# Refining a minibinder against a sensor histidine kinase

The target is a sensor histidine kinase from Euryarchaeota, or possibly one domain of it: MATIDFADYTRNLLDFLSKSYFMESKSIKLNSKIGNVYLGMDTAMPLGMIINELVSNSLKHGFQNAVEGNVNVTLELNGNEFTLEVSDDGIGFPENVDFRKTTSLGLQLVTTLVDQINGTIELERTRGTSFKIHFKELKCKVKV

The starting binder has 79 residues: DEEEEERARRRERRAVREEVREFREVFGDEEAERAERMMERLVRVLPRNPKERAERYEEVKELAVLILRGEIERARRRQ

Structure prediction before any mutation:
Amino acid sequence: MATIDFADYTRNLLDFLSKSYFMESKSIKLNSKIGNVYLGMDTAMPLGMIINELVSNSLKHGFQNAVEGNVNVTLELNGNEFTLEVSDDGIGFPENVDFRKTTSLGLQLVTTLVDQINGTIELERTRGTSFKIHFKELKCKVKV
Amino acid sequence: DEEEEERARRRERRAVREEVREFREVFGDEEAERAERMMERLVRVLPRNPKERAERYEEVKELAVLILRGEIERARRRQ
């Protein structure tokens, strides 16, 4: 069964997004901190779309009046649960908007994809915007 | 219109199959079929509005290409 080097994949994805959202007058850095993690394609592809939507959202909305900033993607494993965090140090997610009930198609896709991998998602607004997604790698049946 | 939706789904399935063609040549049919099924699942959650769906579908293709080409390149370097 093929597994994906997720650190390498995320780096390539962030490079792609950096080129897609290049802004000559801005220095927004896309950073990743992902250890030696290998994920199955059934988990890696939904995570890739989640990262794509959340990073794109930060780039589109987080730095409107800024000339520099950071978007960070981290993946940590604690016990048997992964935590994916996509965060920015921009202006923050609107205070009175519930991201689960937004009309934003990108965020609706994110919540659907999180459900697809049996995960949970939460939003923190303390220093910009941080989305944290908790999940376990999808298990196929044990081969006998 | 149910017939038009089914035609659109068939076009999407053909496009997905085309995107994984090179992956199939390197990794074989079993892994290519897994990639196709994964892409098909991602496409199912896309918006129903045709214009929005077309835009999101291109994003799915670009992400899938990034994954598949990366795996192909790694396999070829081992050669």

The site is a largely helical face of the target, with a nonpolar stretch at Met45, Pro46 and Met49 and acidic residues, Asp42 and Glu53, on either side. The binder's second helix lies across target Asp42, Met45 and Pro46 and reaches Leu109 and Thr112. Its third helix runs from target Leu105, past Met49 and Leu13, to Ile4 near the N-terminus.

Every structure and outcome here comes from computer prediction, not from measurement. Each mutant is built from the running best and compared with it.

## 1. Position 34

Glycine in place of binder Arg34 is predicted to impair binding. In helix 2, the arginine lies against target Met1 and forms a salt bridge with Asp42. Glycine can do neither and tends to weaken helices. Either loss could matter, but the mutant cannot be placed reliably on the target.

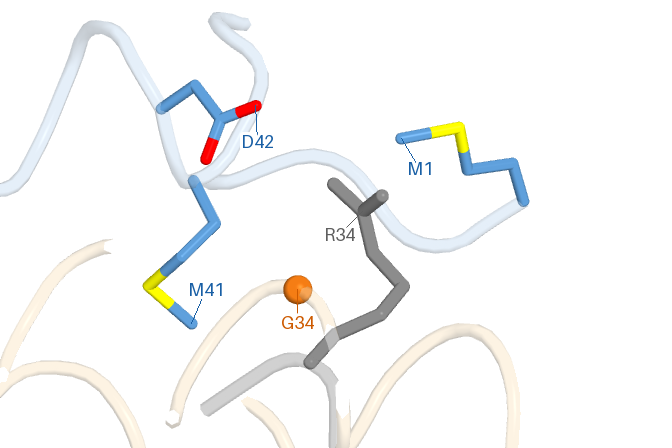
Glycine in place of binder Arg34, with the old side chain gray, the new residue orange, and target Met1, Met41 and Asp42 blue. Throughout, dashed lines are the polar contacts of just the one model drawn; the discussion ignores those that don't recur across predictions.

## 2. Position 71

With aspartate in place of binder Glu71, predicted binding weakens. The helix 3 glutamate rests on target Ile4. Aspartate keeps the charge but is one methylene shorter, so it may not reach as well. Its position in the complex is too uncertain to confirm this.

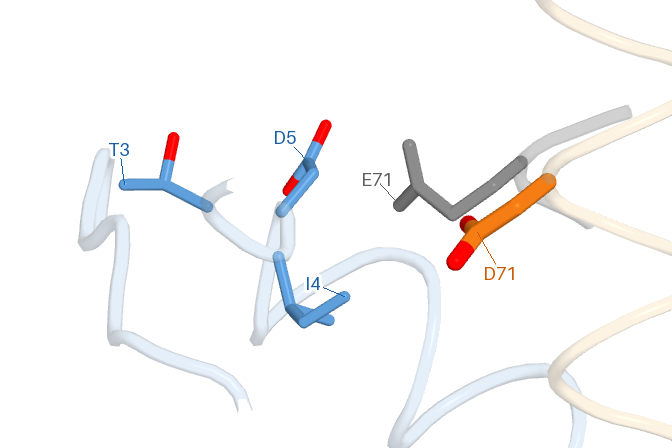
Aspartate in place of binder Glu71, overlaid on the earlier design's pose near target Thr3, Ile4 and Asp5.

## 3. Positions 45 and 66

Glycine in place of binder Val45, together with methionine in place of Leu66, is predicted to impair binding. The valine in helix 2 touches target Leu109 and Thr112, while the leucine in helix 3 meets Leu13. One replacement removes a nonpolar side chain and the other makes one more flexible. No dependable complex emerges, and their effects cannot be separated.

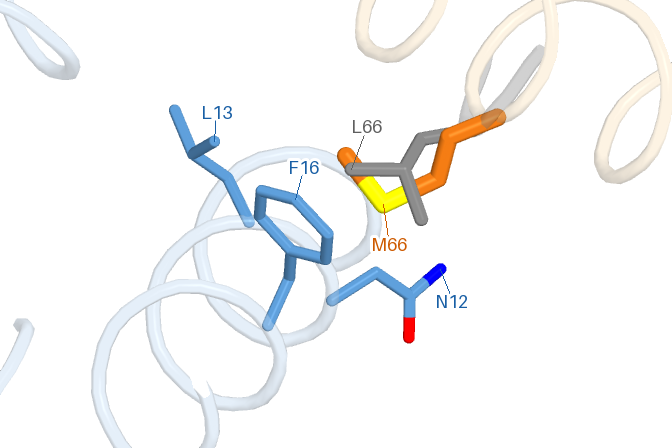
Methionine in place of binder Leu66, near target Asn12, Leu13 and Phe16.

## 4. Position 46

Lysine in place of binder Leu46 also impairs predicted binding. This leucine, in the loop after helix 2, only grazes target Leu109. A charge may be poorly accommodated beside that nonpolar surface, although the mutant's uncertain placement leaves this an inference.

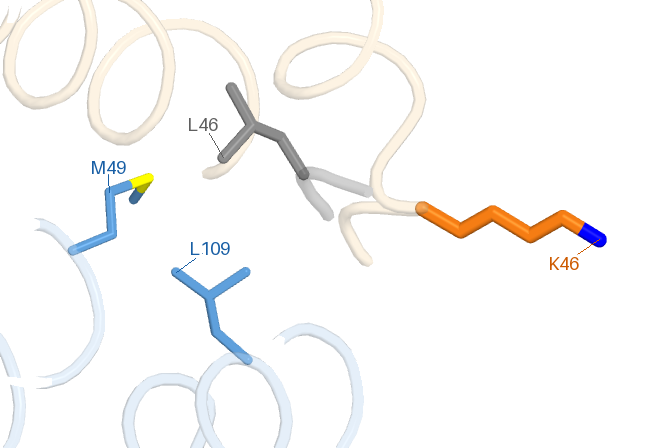
Lysine in place of binder Leu46, overlaid on the earlier design's pose near target Met49 and Leu109.

## 5. Position 71

Glutamine in place of binder Glu71 leaves predicted binding about the same. The amide, similar in length to glutamate, still rests on target Ile4 and adds a hydrogen bond to the backbone of Thr3. Binder Ala35 also settles against target Met41. These contacts bring no clear advantage, and the replacement is not kept.

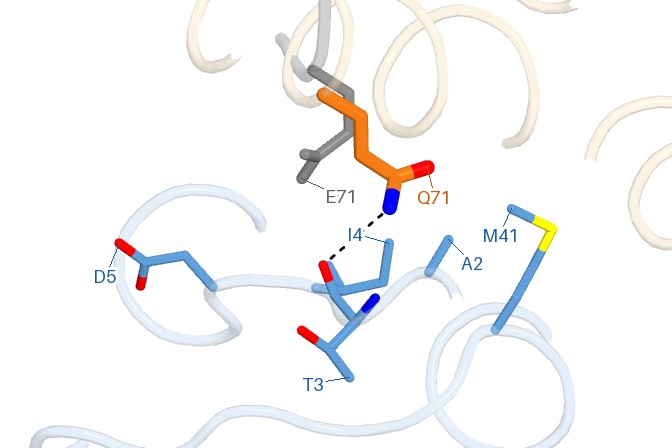
Glutamine in place of binder Glu71, with target Ala2, Thr3, Ile4, Asp5 and Met41.

## 6. Position 35

Predicted binding is impaired by glycine in place of binder Ala35. The alanine's methyl group brushes target Met41, and alanine stabilizes helices far better than glycine does. Losing a small contact or loosening helix 2 could explain the result, but the mutant's binding arrangement is unresolved.

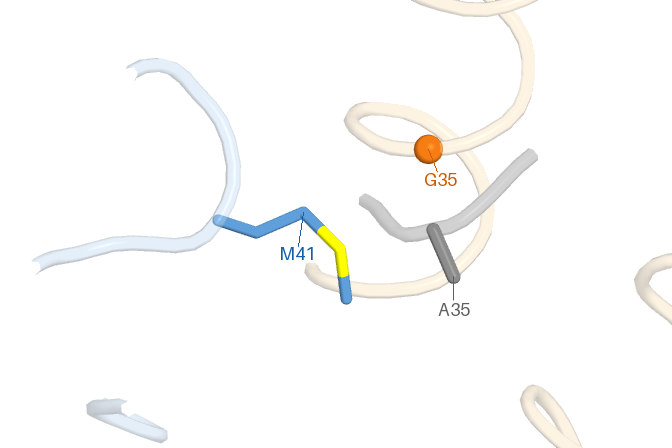
Glycine in place of binder Ala35, beside target Met41.

## 7. Position 56

Phenylalanine in place of binder Arg56 makes little difference to predicted binding. The helix 3 arginine forms a salt bridge with target Glu53, which an aromatic ring cannot reproduce. That bridge may be dispensable, or the ring may compensate in ways the uncertain model cannot show. Arginine stays.

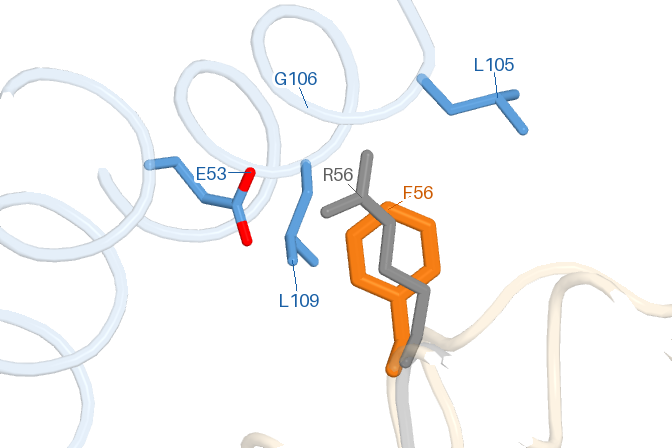
Phenylalanine in place of binder Arg56, near target Glu53, Leu105, Gly106 and Leu109.

## 8. Position 59

With aspartate in place of binder Glu59, predicted binding is essentially unchanged. The helix 3 glutamate sits close to target Glu53, a pairing of like charges. Aspartate is also negative, so any repulsion may persist, though its location is not well defined. The starting design remains the running best.

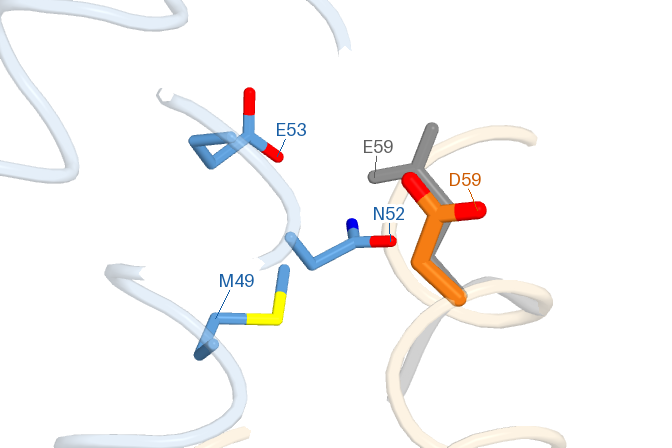
Aspartate in place of binder Glu59, near target Met49, Asn52 and Glu53.

## 9. Position 63

Asparagine in place of binder Leu63 is predicted to improve binding. From the middle of helix 3, the leucine contacts target Leu13, Gly48, Met49 and Asn52. Asparagine keeps the contacts with Gly48 and Met49 and forms hydrogen bonds to Tyr9 and the Gly48 backbone. This part of the target mixes nonpolar surface with polar groups, and a compact amide plausibly suits it better than a hydrocarbon does. The mutant becomes the running best.

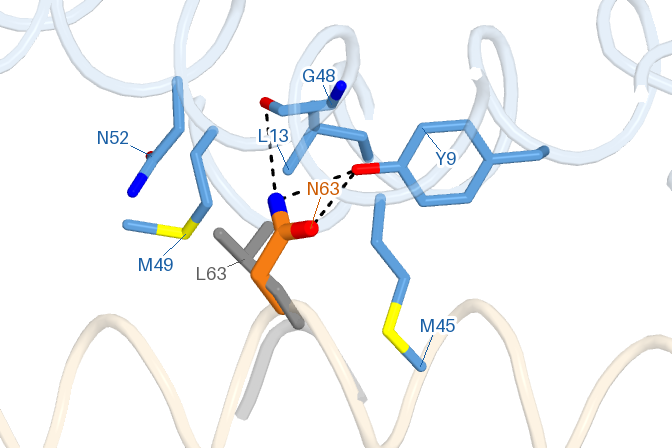
Asparagine in place of binder Leu63, among target Tyr9, Leu13, Met45, Gly48, Met49 and Asn52.

## 10. Positions 62 and 67

Glutamine in place of binder Glu62, combined with leucine in place of Ile67, is predicted to improve binding greatly. Both sit in helix 3. Glutamine lies against target Phe16 as glutamate did, but without a charge beside the ring. Leucine retains the contacts with target Ile4, Tyr9 and Met45 and adds Ala44, perhaps because it branches farther from the backbone.

Elsewhere, binder Arg41 meets target Gln116 and binder Leu46 closes on target Leu109. Binder Asn63 leaves target Gly48 and forms a hydrogen bond with Asn52. Neither replacement can be credited alone, and both enter the running best.

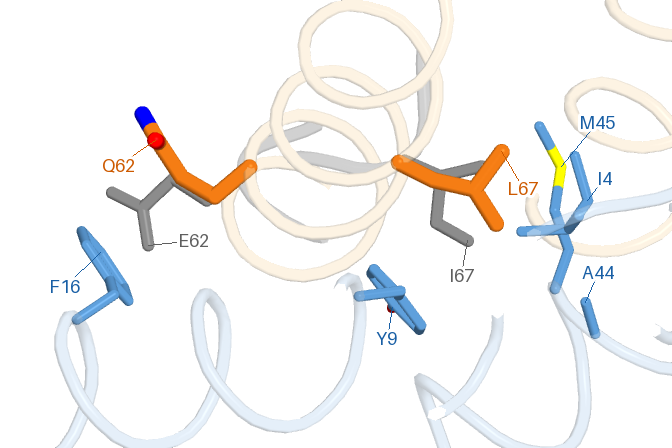
Leucine in place of binder Ile67 and glutamine in place of Glu62, with target Ile4, Tyr9, Phe16, Ala44 and Met45.

## 11. Position 71

On this background, glutamine in place of binder Glu71 is predicted to impair binding. Glutamate now forms a hydrogen bond with the backbone of target Asp5 as well as touching Ile4. Glutamine keeps Ile4 but bonds to the Thr3 backbone instead. Binder Arg34 gains a salt bridge with target Asp42, while binder Arg41 loses target Gln116.

The same replacement was neutral earlier. It may be costly now because glutamate has a backbone bond to lose, so glutamate is retained.

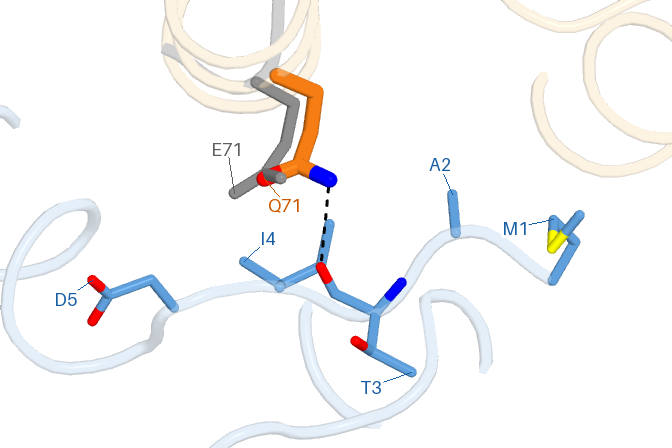
Glutamine in place of binder Glu71, beside target Met1 through Asp5.

## 12. Position 66

Predicted binding improves with isoleucine in place of binder Leu66. Leucine touches target Leu13 and Phe16, whereas isoleucine reaches Tyr9 and Asn12 as well. The two are isomers, so the gain probably reflects shape, with the branch near the backbone fitting this target helix more fully.

Binder Glu59 also gains a hydrogen bond to target Asn52. Although binder Arg41 loses target Gln116 and binder Leu67 loses target Ala44 and Met45, this mutant is the new running best.

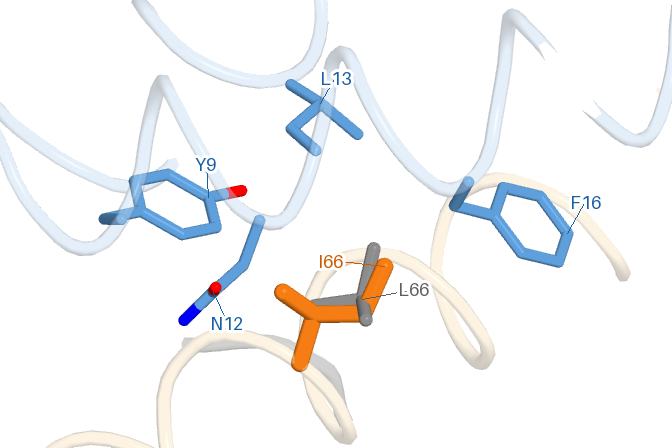
Isoleucine in place of binder Leu66, against target Tyr9, Asn12, Leu13 and Phe16.

## 13. Positions 49 and 74

Aspartate in place of binder Asn49, with lysine in place of Arg74, has no clear effect on predicted binding. Either residue at loop position 49 only skims target Leu105. In helix 3, lysine keeps arginine's contact with target Asp5 and trades a hydrogen bond to the Thr3 backbone for a salt bridge with Asp8. The exchange may be roughly even, and neither replacement is carried forward.

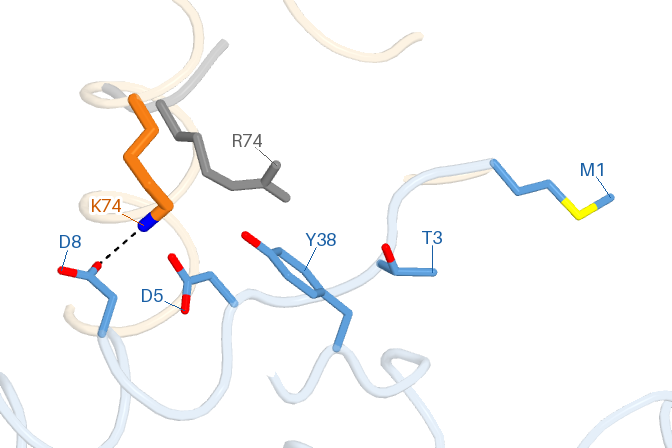
Lysine in place of binder Arg74, near target Met1, Thr3, Asp5, Asp8 and Tyr38.

## 14. Position 45

Histidine in place of binder Val45 is predicted to impair binding, and valine stays. Histidine preserves the contact with target Thr112 and adds a hydrogen bond to Gln116. New contacts also join binder Arg41, Asn63 and Ala64 to target Gln116, Asn52 and Met45, respectively. However, binder Leu46 leaves target Leu109, and binder Glu59 loses its bond to target Asn52. The larger, polar ring may shift the binder enough to outweigh these gains.

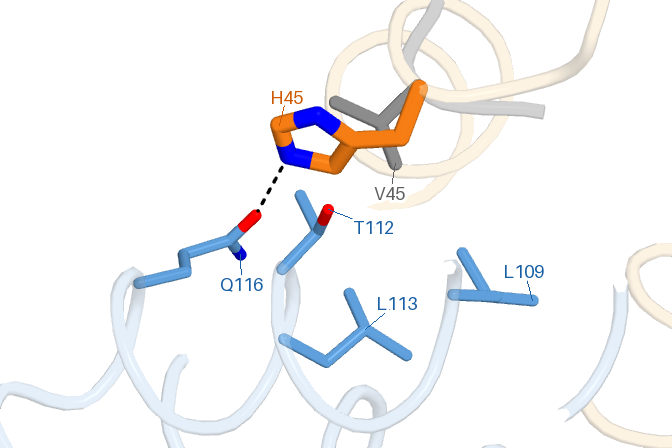
Histidine in place of binder Val45, near target Leu109, Thr112, Leu113 and Gln116.

## 15. Positions 45 and 71

Alanine in place of binder Val45, together with glutamine in place of Glu71, is predicted to impair binding severely. Where valine sat against target Thr112, alanine makes only glancing contact with Leu109, Thr112, Leu113 and Gln116. Glutamine keeps target Ile4 but lacks the bond to the Asp5 backbone.

Binder Glu59 and Arg74 also lose their hydrogen bonds to target Asn52 and Thr3, although binder Leu67 regains target Ala44 and Met45. Both replacements may contribute, but neither is tested alone on this background, and both are discarded.

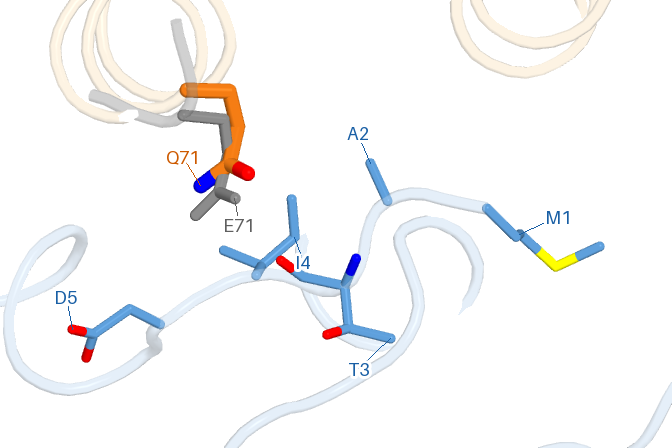
Glutamine in place of binder Glu71, with target Met1 through Asp5.

## 16. Position 72

With arginine in place of binder Ile72, predicted binding falls sharply. Neither side chain at this helix 3 position makes a lasting contact with the target, yet binder Glu31 loses target Met1 and binder Glu59 loses its bond to target Asn52. Direct contacts do not explain so large an effect. The isoleucine, which is kept, may support the binder's own fold.

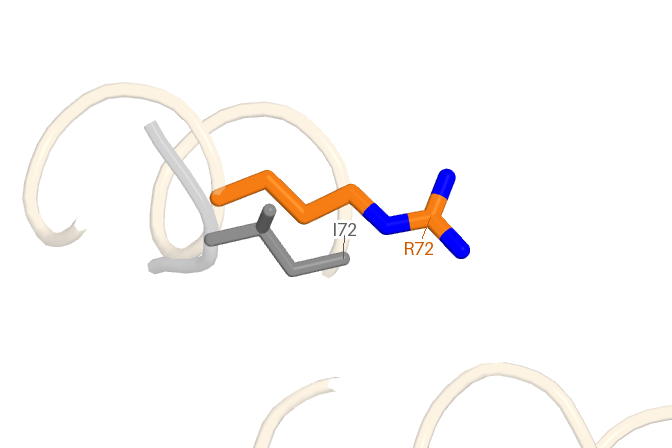
Arginine in place of binder Ile72, with no target residue close enough to be drawn.

## 17. Position 35

Tyrosine in place of binder Ala35 is predicted to impair binding greatly. Both residues contact target Met41, but with tyrosine, binder Met38, Met39 and Leu46 lose target Pro46, Met45 and Leu109, respectively. New contacts from binder Arg41, Arg56 and Leu67 to target Gln116, Leu105 and Met45 evidently do not compensate. The bulky ring may displace helix 2. Since glycine also fared poorly, this position seems to suit a small, helix-forming side chain.

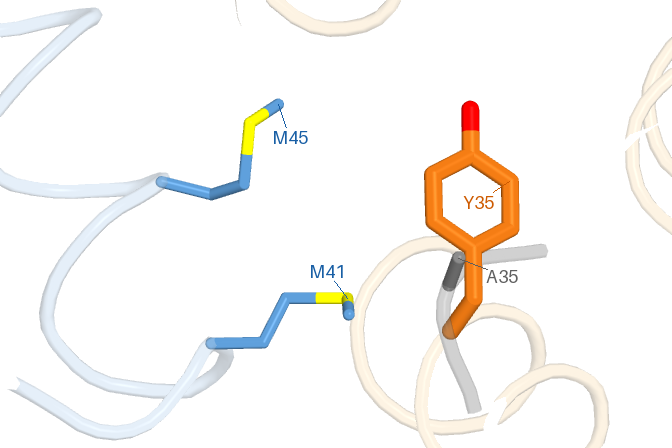
Tyrosine in place of binder Ala35, beside target Met41 and Met45.

## What the predictions favor

The best design overall is mutant 12, which carries Gln62, Asn63, Ile66 and Leu67. Its interface is modelled with confidence, and it is predicted to bind far better than the starting design.

Its sequence is: DEEEEERARRRERRAVREEVREFREVFGDEEAERAERMMERLVRVLPRNPKERAERYEEVKQNAVILLRGEIERARRRQ

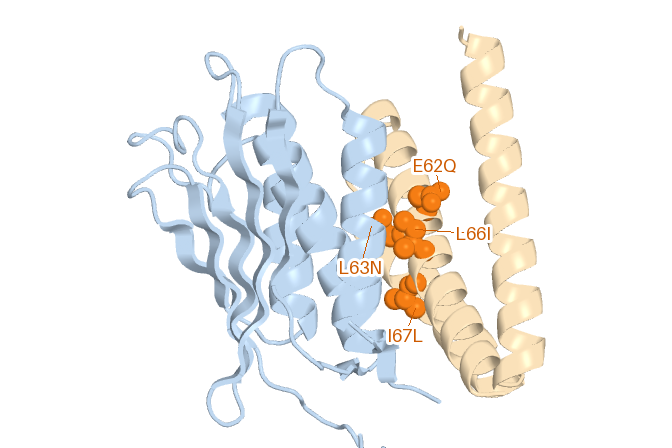
The final complex, with the target pale blue, the binder pale orange and the side chains that differ from the start shown as orange spheres.

All the retained replacements lie in helix 3. There the predictions favor isoleucine at binder position 66, against target Tyr9, Asn12, Leu13 and Phe16. Glutamine at 62, on target Phe16, and leucine at 67, on Ile4 and Tyr9, are favored as a pair. Position 63 prefers asparagine to leucine, although its hydrogen bonds vary between models and its final contact is with target Met49. Glutamate at 71 reaches target Ile4 and the Asp5 backbone, with aspartate disfavored and glutamine at best neutral.

In helix 2, binder Met38, Met39 and Leu42 cover target Met45 and Pro46, though they were never varied. Around them, the predictions favor alanine at 35 against target Met41, valine at 45 against Thr112, and leucine at the adjoining loop position 46 against Leu109. The particular replacements tried at 49, 56, 59 and 74 make little predicted difference.

The changes to avoid are glycine at 34 or 35, bulky rings at 35 or 45, probably a smaller residue at 45, and a positive charge at 46 or 72. Overall, the predictions favor side chains closely matched in size and shape to the target's surface, and an added hydrogen bond is no assurance of improvement.